User: A glutamate sits on a helix of this target, near a hydrophobic strand. What suits such a surface? The target is a Lactococcus VRR-NUC domain-containing protein: MIAAEKIFENKIKKYLEKNGCYFLKIMGGVPGVPNGTPDILACINGYFVGIEVKRPDGKGRVTQIQRYQLGRIEQAGGIAFIADDWEETKGTIDRIIQLSKAST

The starting binder is a nanobody, numbered sequentially: QVQLQESGGGLVQAGGSLRLSCAGSGRTYSISSMAWFRQAPGKEREFVSSIDLAIGSTVYRDSVKGRFTIARDNAANAVYLQMNSLKPEDTAVYYCAAKTFGSLHFYWGQGTQVTVSS

This is the structural model for those sequences.
Amino acid sequence: MIAAEKIFENKIKKYLEKNGCYFLKIMGGVPGVPNGTPDILACINGYFVGIEVKRPDGKGRVTQIQRYQLGRIEQAGGIAFIADDWEETKGTIDRIIQLSKAST
Amino acid sequence: QVQLQESGGGLVQAGGSLRLSCAGSGRTYSISSMAWFRQAPGKEREFVSSIDLAIGSTVYRDSVKGRFTIARDNAANAVYLQMNSLKPEDTAVYYCAAKTFGSLHFYWGQGTQVTVSS
Repeated sequence: MIAAEKIFENKIKKYLEKNGCYFLKIMGGVPGVPNGTPDILACINGYFVGIEVKRPDGKGRVTQIQRYQLGRIEQAGGIAFIADDWEETKGTIDRIIQLSKAST
Repeated sequence: QVQLQESGGGLVQAGGSLRLSCAGSGRTYSISSMAWFRQAPGKEREFVSSIDLAIGSTVYRDSVKGRFTIARDNAANAVYLQMNSLKPEDTAVYYCAAKTFGSLHFYWGQGTQVTVSS
């Protein structure tokens, strides 16, 4: 139970690795990392992708600052989403992989 | 930023059919689901149907189940609403809506009028 979010996050990371995506796990409380930065920042099919990971049992909550940071990514032309269900998360990653490749 | 444009509305006799289309443009890659809402004069806007663009799952308002079908065309960045067995109570302005992943933003079209004569 305590590790439910971490188990889910590791599943996402393995799927990103399987599909050749570059990503970083972002640790909170590190100098220079703004509050609310998404748990995973990834490059998928050339898109900058921010992934906020929540417990897949529906008990996780997205804070206002987390929504703000996701919004900033989206506004800059990236993709930002909350991962709280495996089927939807996998489907989202798969869809991004199938998009026309992001231009520079 | 995403722009939505509805089409396909019009006047039809009860029992008839119409197909509404909603085309998206702009940063459509960030849209996670699309939906149809409708608003009759003097009433609140109400949900009609939605479709998840990643997995294709659909939801329908009970009063339209079996009569309306939502479908997506991801290649065209569009969704359609096939409306069969239309009734006068289906008369409304129909709005296309789109939400981004995580429901961070909602976008609305300008609406298309559907009028079902008795």

Model: That is the target's Glu74, whose carboxylate can accept hydrogen bonds. No binder here is made or tested, so all structures and binding effects are predictions. Edited residues belong to the binder and their contact partners to the target.

User: What about Y29M in CDR1 and T100K in CDR3?

Model: The start has no reliable placement, leaving the old contacts unknown. This candidate scores about level with it and is dropped. Met29 meets Val62 and Lys100 forms a salt bridge with Glu88, to no apparent benefit.

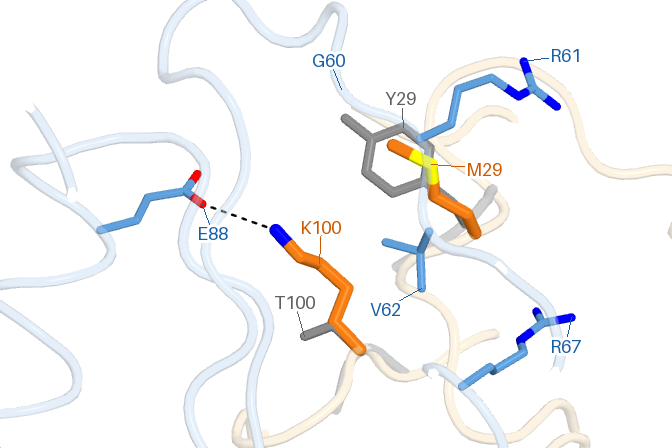
Y29M and T100K near target Val62 and Glu88, with the old binder overlaid on the new pose (old side chains gray, new orange, target blue). Only one of the repeated predictions is pictured each time, with dashes for its possible hydrogen bonds; some don't hold up in repeat predictions, and the text doesn't count them.

User: And Y29E with I31L, both in CDR1?

Model: Again the old contacts are unknown. The candidate scores below the start, with no dependable pose to explain why.

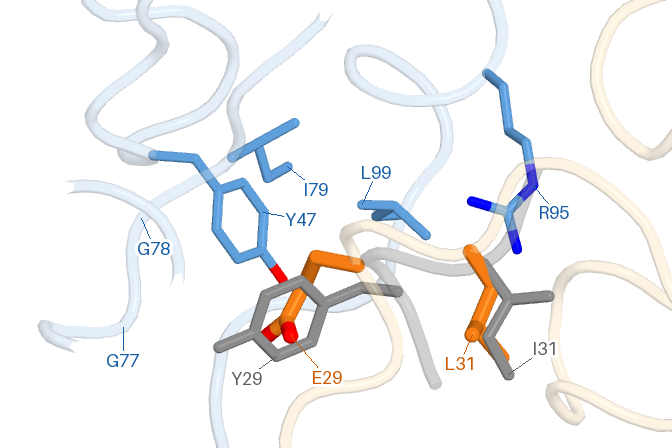
Y29E and I31L near target Tyr47, Ile79 and Leu99.

User: What do F101W and G102S do in CDR3?

Model: Neither old residue has established partners. The modelled interaction gets stronger, making this the running best. Trp101 lies against Ile79, Phe81, Thr92 and Arg95, while Ser102 hydrogen-bonds to Glu74 and pairs backbone to backbone with Ala80. The broad ring and small hydroxyl plausibly anchor the loop together.

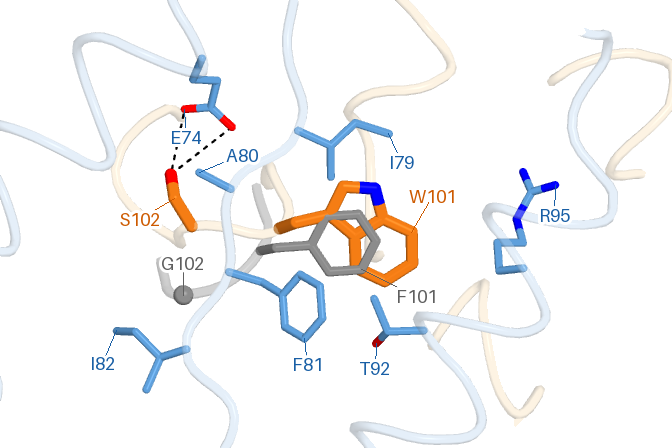
F101W and G102S with target Glu74, Ile79, Ala80 and Arg95.

User: How about Y29G with I55R?

Model: Tyr29 rests on Tyr47, Gly77, Ile79 and Leu99 and hydrogen-bonds to Gly77's backbone; Ile55 in CDR2 grazes Glu87 and Gly91. The candidate scores far below the running best and cannot be placed reliably. Stripping the ring from that hydrophobic patch may be responsible, though arginine could contribute.

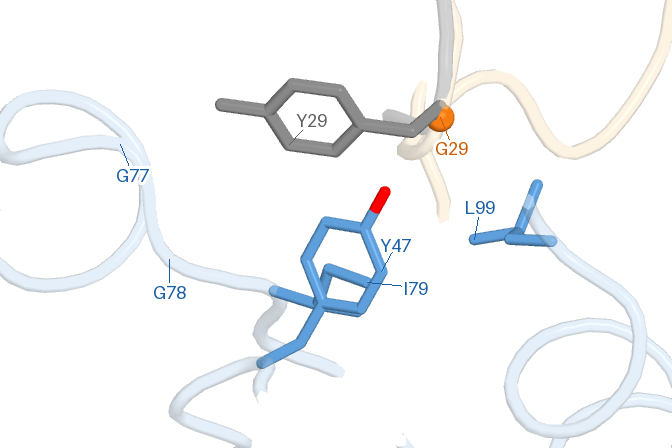
Y29G overlaid on the earlier pose, near target Tyr47, Ile79 and Leu99.

User: Suppose the edits are I55H and S102W?

Model: Ile55 skims Glu87 and Gly91; Ser102 bonds to Glu74 and Ala80. The modelled interaction gets much weaker, with no settled pose. Tryptophan probably crowds the place where the backbones meet.

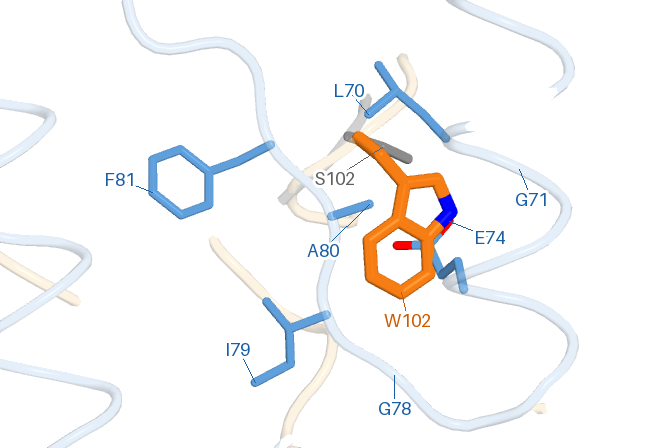
S102W overlaid on the earlier pose, near target Leu70, Glu74 and Ala80.

User: And A54V with S102T?

Model: Ala54 in CDR2 sits against Gly91, and Ser102 holds Glu74 and Ala80. This scores far below the running best, and the pose becomes uncertain. Threonine retains a hydroxyl, but both edits add branching where space may be tight.

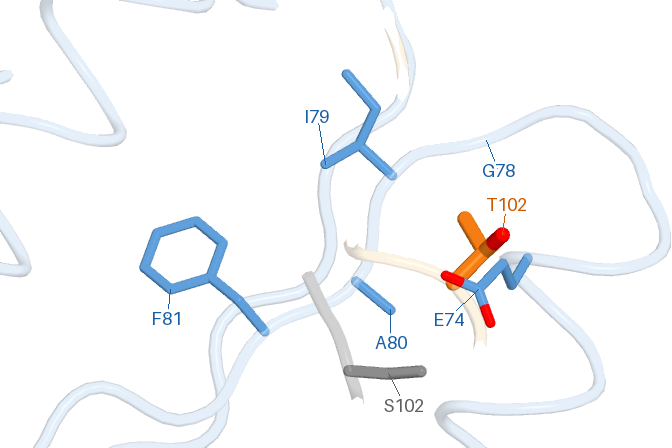
S102T overlaid on the earlier pose, near target Glu74 and Ala80.

User: What happens with Y29K and T100Q?

Model: Tyr29 covers the Tyr47 patch, while Thr100 nestles against Glu74 and hydrogen-bonds to it. The modelled interaction weakens sharply, leaving no trustworthy pose. Long, flexible polar chains may replace the ring and short hydroxyl poorly.

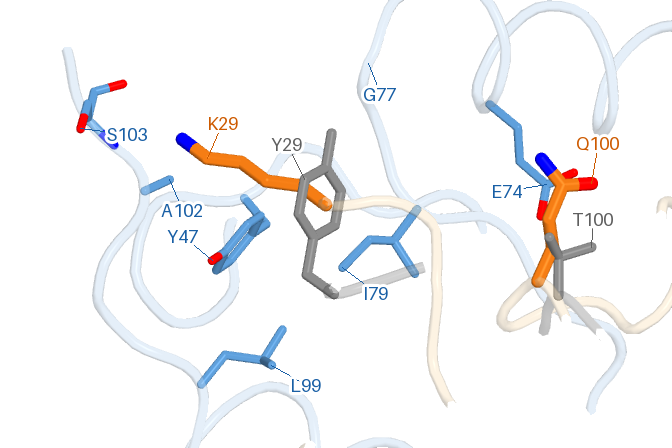
Y29K and T100Q near target Tyr47, Glu74 and Ile79.

User: What of S30I in CDR1 and L53Y in CDR2?

Model: Ser30 brushes Glu74, and Leu53 brushes Arg95. The candidate scores far above the running best and replaces it. Ile30 lightly touches Glu74 and Gly78, Tyr53 just reaches Arg95, and the binder's framework Arg72 now lies near that like-charged arginine. These contacts do not explain the gain.

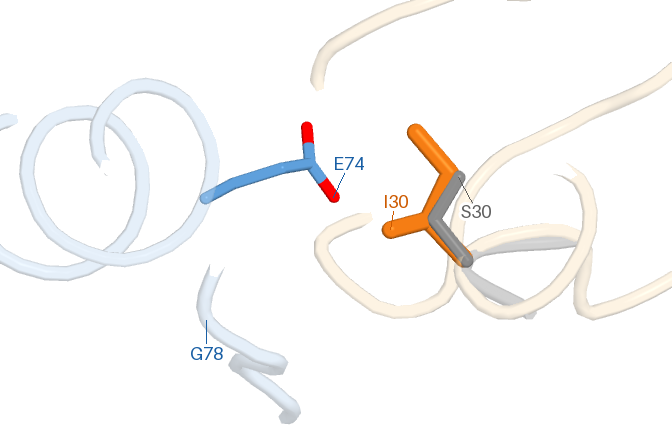
S30I beside target Glu74 and Gly78.

User: How do I55V and S102Y fare?

Model: Ile55 now leans on Glu87 and Glu88; Ser102 keeps its bonds and fits against Ala80. The modelled interaction gets far weaker, and no clear pose emerges. Bulk at 102 is again a likely problem.

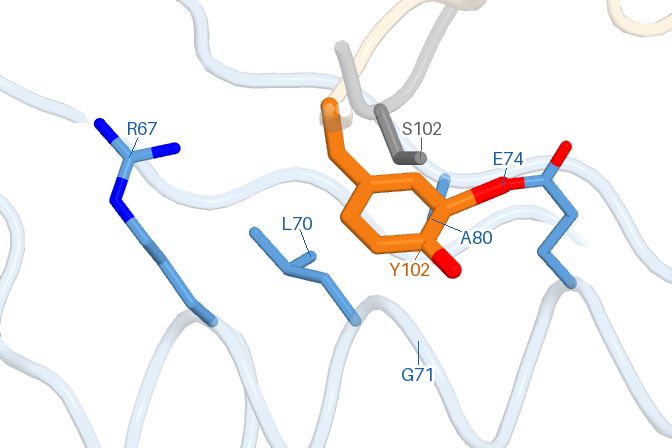
S102Y near target Leu70, Glu74 and Ala80.

User: And W101V with L104T in CDR3?

Model: Trp101 contacts Ile79, Thr92 and Arg95, and Leu104 lies along Arg67 and Leu70. The pair scores far below the running best, without a reliable placement. Both edits shrink nonpolar surface, which probably loosens the loop's hold.

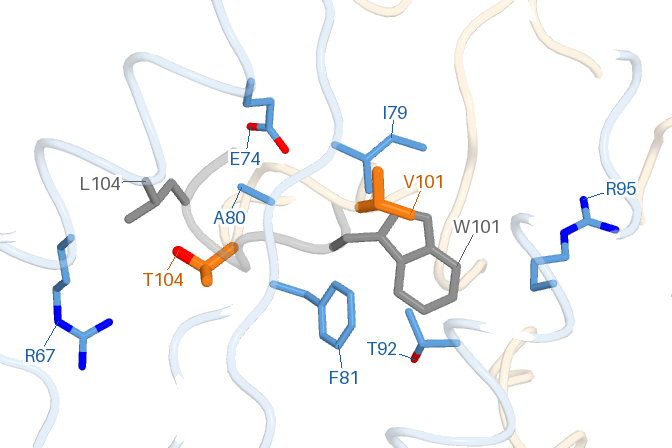
W101V and L104T overlaid on the earlier pose, near target Arg67, Ile79 and Arg95.

User: What about W101F with F106K, also in CDR3?

Model: Trp101 spans Ile79, Thr92 and Arg95; Phe106 has no lasting partner. The modelled interaction gets much weaker. Phe101 keeps Ile79 and Thr92 but loses Arg95, which the binder's Tyr53 now presses against. Lys106 finds no partner, and the binder's Asp52 approaches the like-charged Glu88. The smaller ring may fill the site less well, though its effect is not isolated.

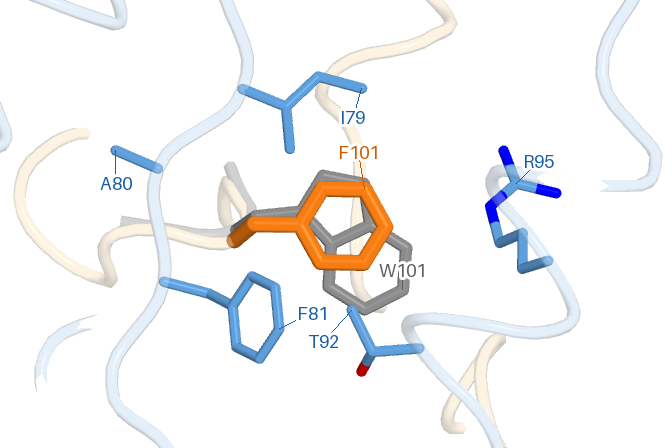
W101F with target Ile79, Thr92 and Arg95.

User: What follows from D52N in CDR2 and S103G in CDR3?

Model: Neither old residue touches the target consistently. The candidate scores above the running best and is carried forward. Asn52 grazes Glu88, while Gly103 has no steady contact. Removing negative charge near Glu88 may help, as might glycine's backbone freedom.

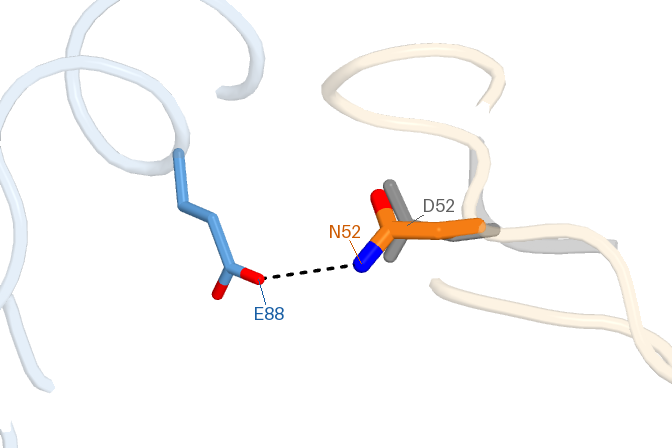
D52N beside target Glu88.

User: And Y53W with T100S?

Model: Tyr53 just reaches Arg95, and Thr100 both bonds to and rests on Glu74. The modelled interaction gets weaker. Trp53 lies against Arg95, and the binder's Ser102 gains a backbone hydrogen bond to Glu74. Ser100 keeps its bond but loses the packing, suggesting threonine's methyl matters.

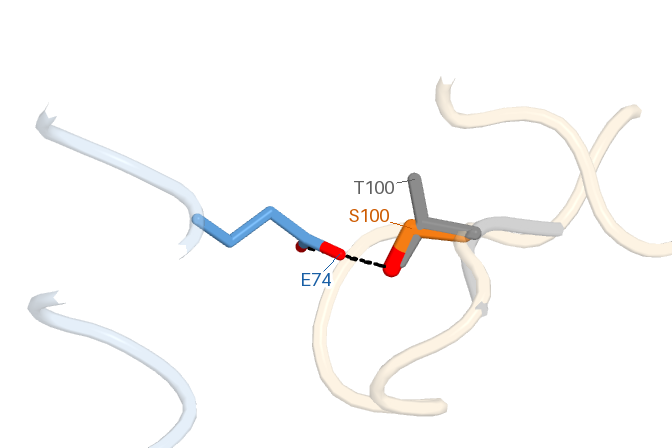
T100S beside target Glu74.

User: How about A54P with S102A?

Model: Ala54 contacts Glu88 and Gly91; Ser102 engages Glu74 and Ala80. This scores far below the running best. Pro54 keeps those partners and Ala102 the backbone pairing, but Glu74 loses its bonds from position 102 and the binder's His105. Added packing, binder Ile30 on Glu74 and Trp101 on Phe81, apparently cannot compensate. Small size alone seems insufficient at 102.

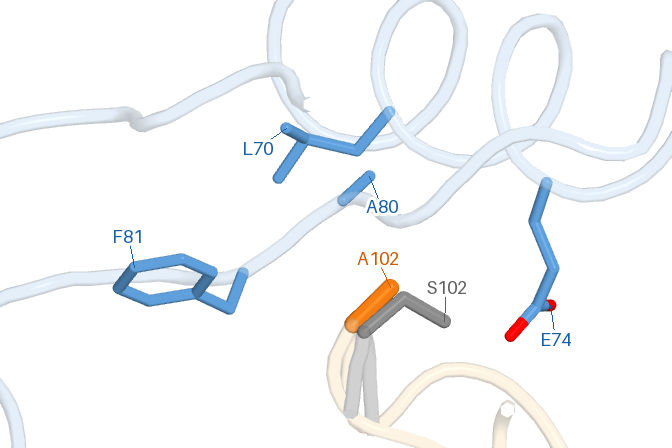
S102A with target Glu74 and Ala80.

User: What do A54K and I55L do?

Model: Both old residues touch Glu88, and Ala54 also meets Gly91. The modelled interaction gets far weaker, with no dependable pose. Despite the acidic neighbours, lysine may be too large so close to the helix.

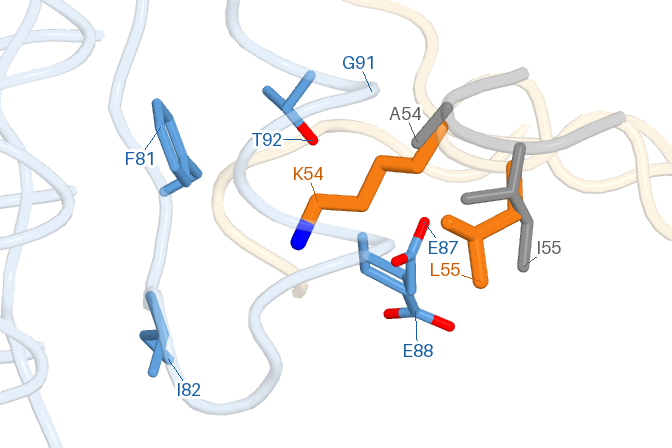
A54K and I55L overlaid on the earlier pose, near target Glu87, Glu88 and Gly91.

User: And L104P with H105A in CDR3?

Model: Leu104 rests on Arg67 and Leu70, and His105 hydrogen-bonds to Glu74. The candidate scores far below the running best. The pose shifts: Pro104 meets Arg95, Ala105 has no stable partner, and the binder's Trp101 trades Ile79 for Phe81 as Ser102 leaves Ala80. Proline may distort the loop just as histidine's bond is removed.

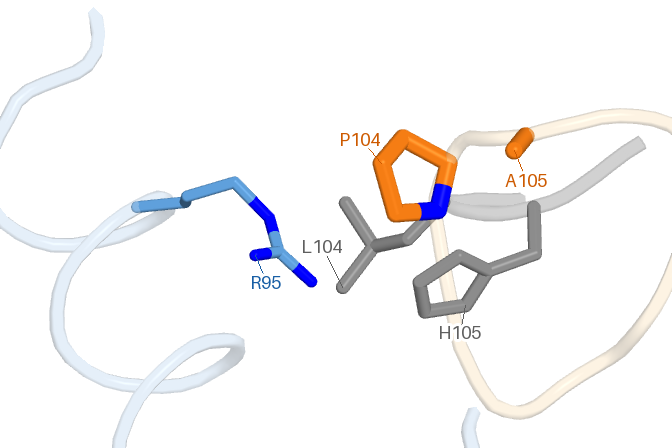
L104P and H105A near target Arg95, with the old binder overlaid on the new pose.

User: What about Y53R with L104A?

Model: Tyr53 skims Arg95, while Leu104 covers Arg67 and Leu70. The modelled interaction weakens greatly. Arg53 brings positive charge beside Arg95, and Ala104 only brushes Arg67 and Gly71. Elsewhere, the binder's Arg27 takes over Tyr29's bond to Gly77, Ile30 and Trp101 gain packing, and Ala54 and Ile55 lose some. Repulsion and the shorter side chain are both plausible causes.

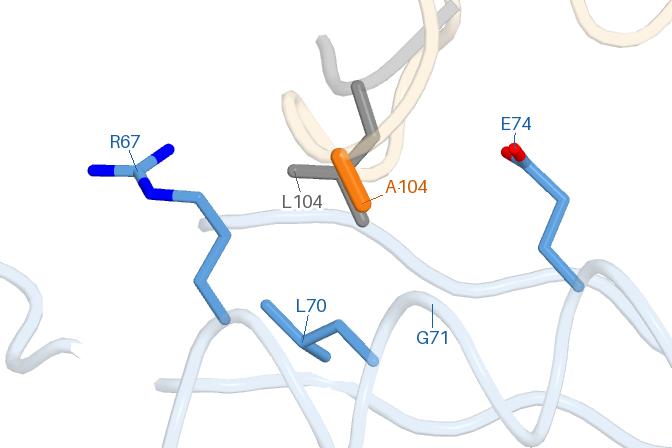
L104A with target Arg67, Leu70 and Gly71.

User: And R27K in CDR1 with T100V?

Model: Arg27 hydrogen-bonds to Glu74's backbone and lies on Gly77; Thr100 bonds to and packs against Glu74. The pair scores far below the running best and has no reliable pose. Lysine preserves charge and valine shape, so the lost guanidinium and hydroxyl may be what counts.

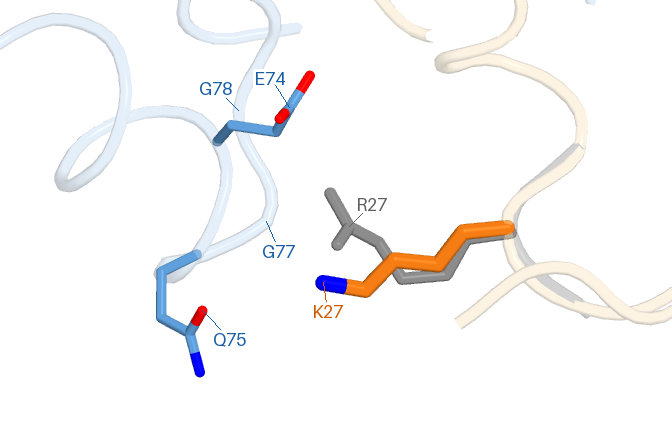
R27K overlaid on the earlier pose, near target Glu74 and Gly77.

User: Which design leads overall?

Model: The one carrying S30I, D52N, L53Y, F101W, G102S and S103G scores far above the start, with a moderately confident predicted interface: QVQLQESGGGLVQAGGSLRLSCAGSGRTYIISSMAWFRQAPGKEREFVSSINYAIGSTVYRDSVKGRFTIARDNAANAVYLQMNSLKPEDTAVYYCAAKTWSGLHFYWGQGTQVTVSS

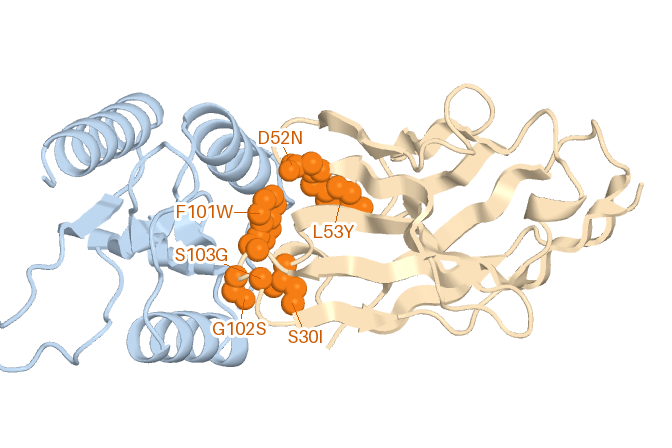
The final complex, with target pale blue, binder pale orange and side chains differing from the start as orange spheres.

User: What does this target want from a binder?

Model: The predictions favor hydrogen bonds around target Glu74: the binder's Thr100, Ser102 and His105 to its side chain and Arg27 to its backbone, with Ser102 also pairing with Ala80. They favor broad rings at binder positions 29 and 101, flanking target Ile79, leucine at 104 against Arg67 and Leu70, and Ala54 and Ile55 beside Glu88. Ile30, Asn52, Tyr53 and Gly103 accompany gains for less certain reasons.

They disfavor enlarging 54 or 102, shrinking 29, 101 or 104, removing the hydroxyls at 100 and 102, and probably adding like charge near target Glu88 or Arg95. Because edits come in pairs, each single-position preference remains an inference.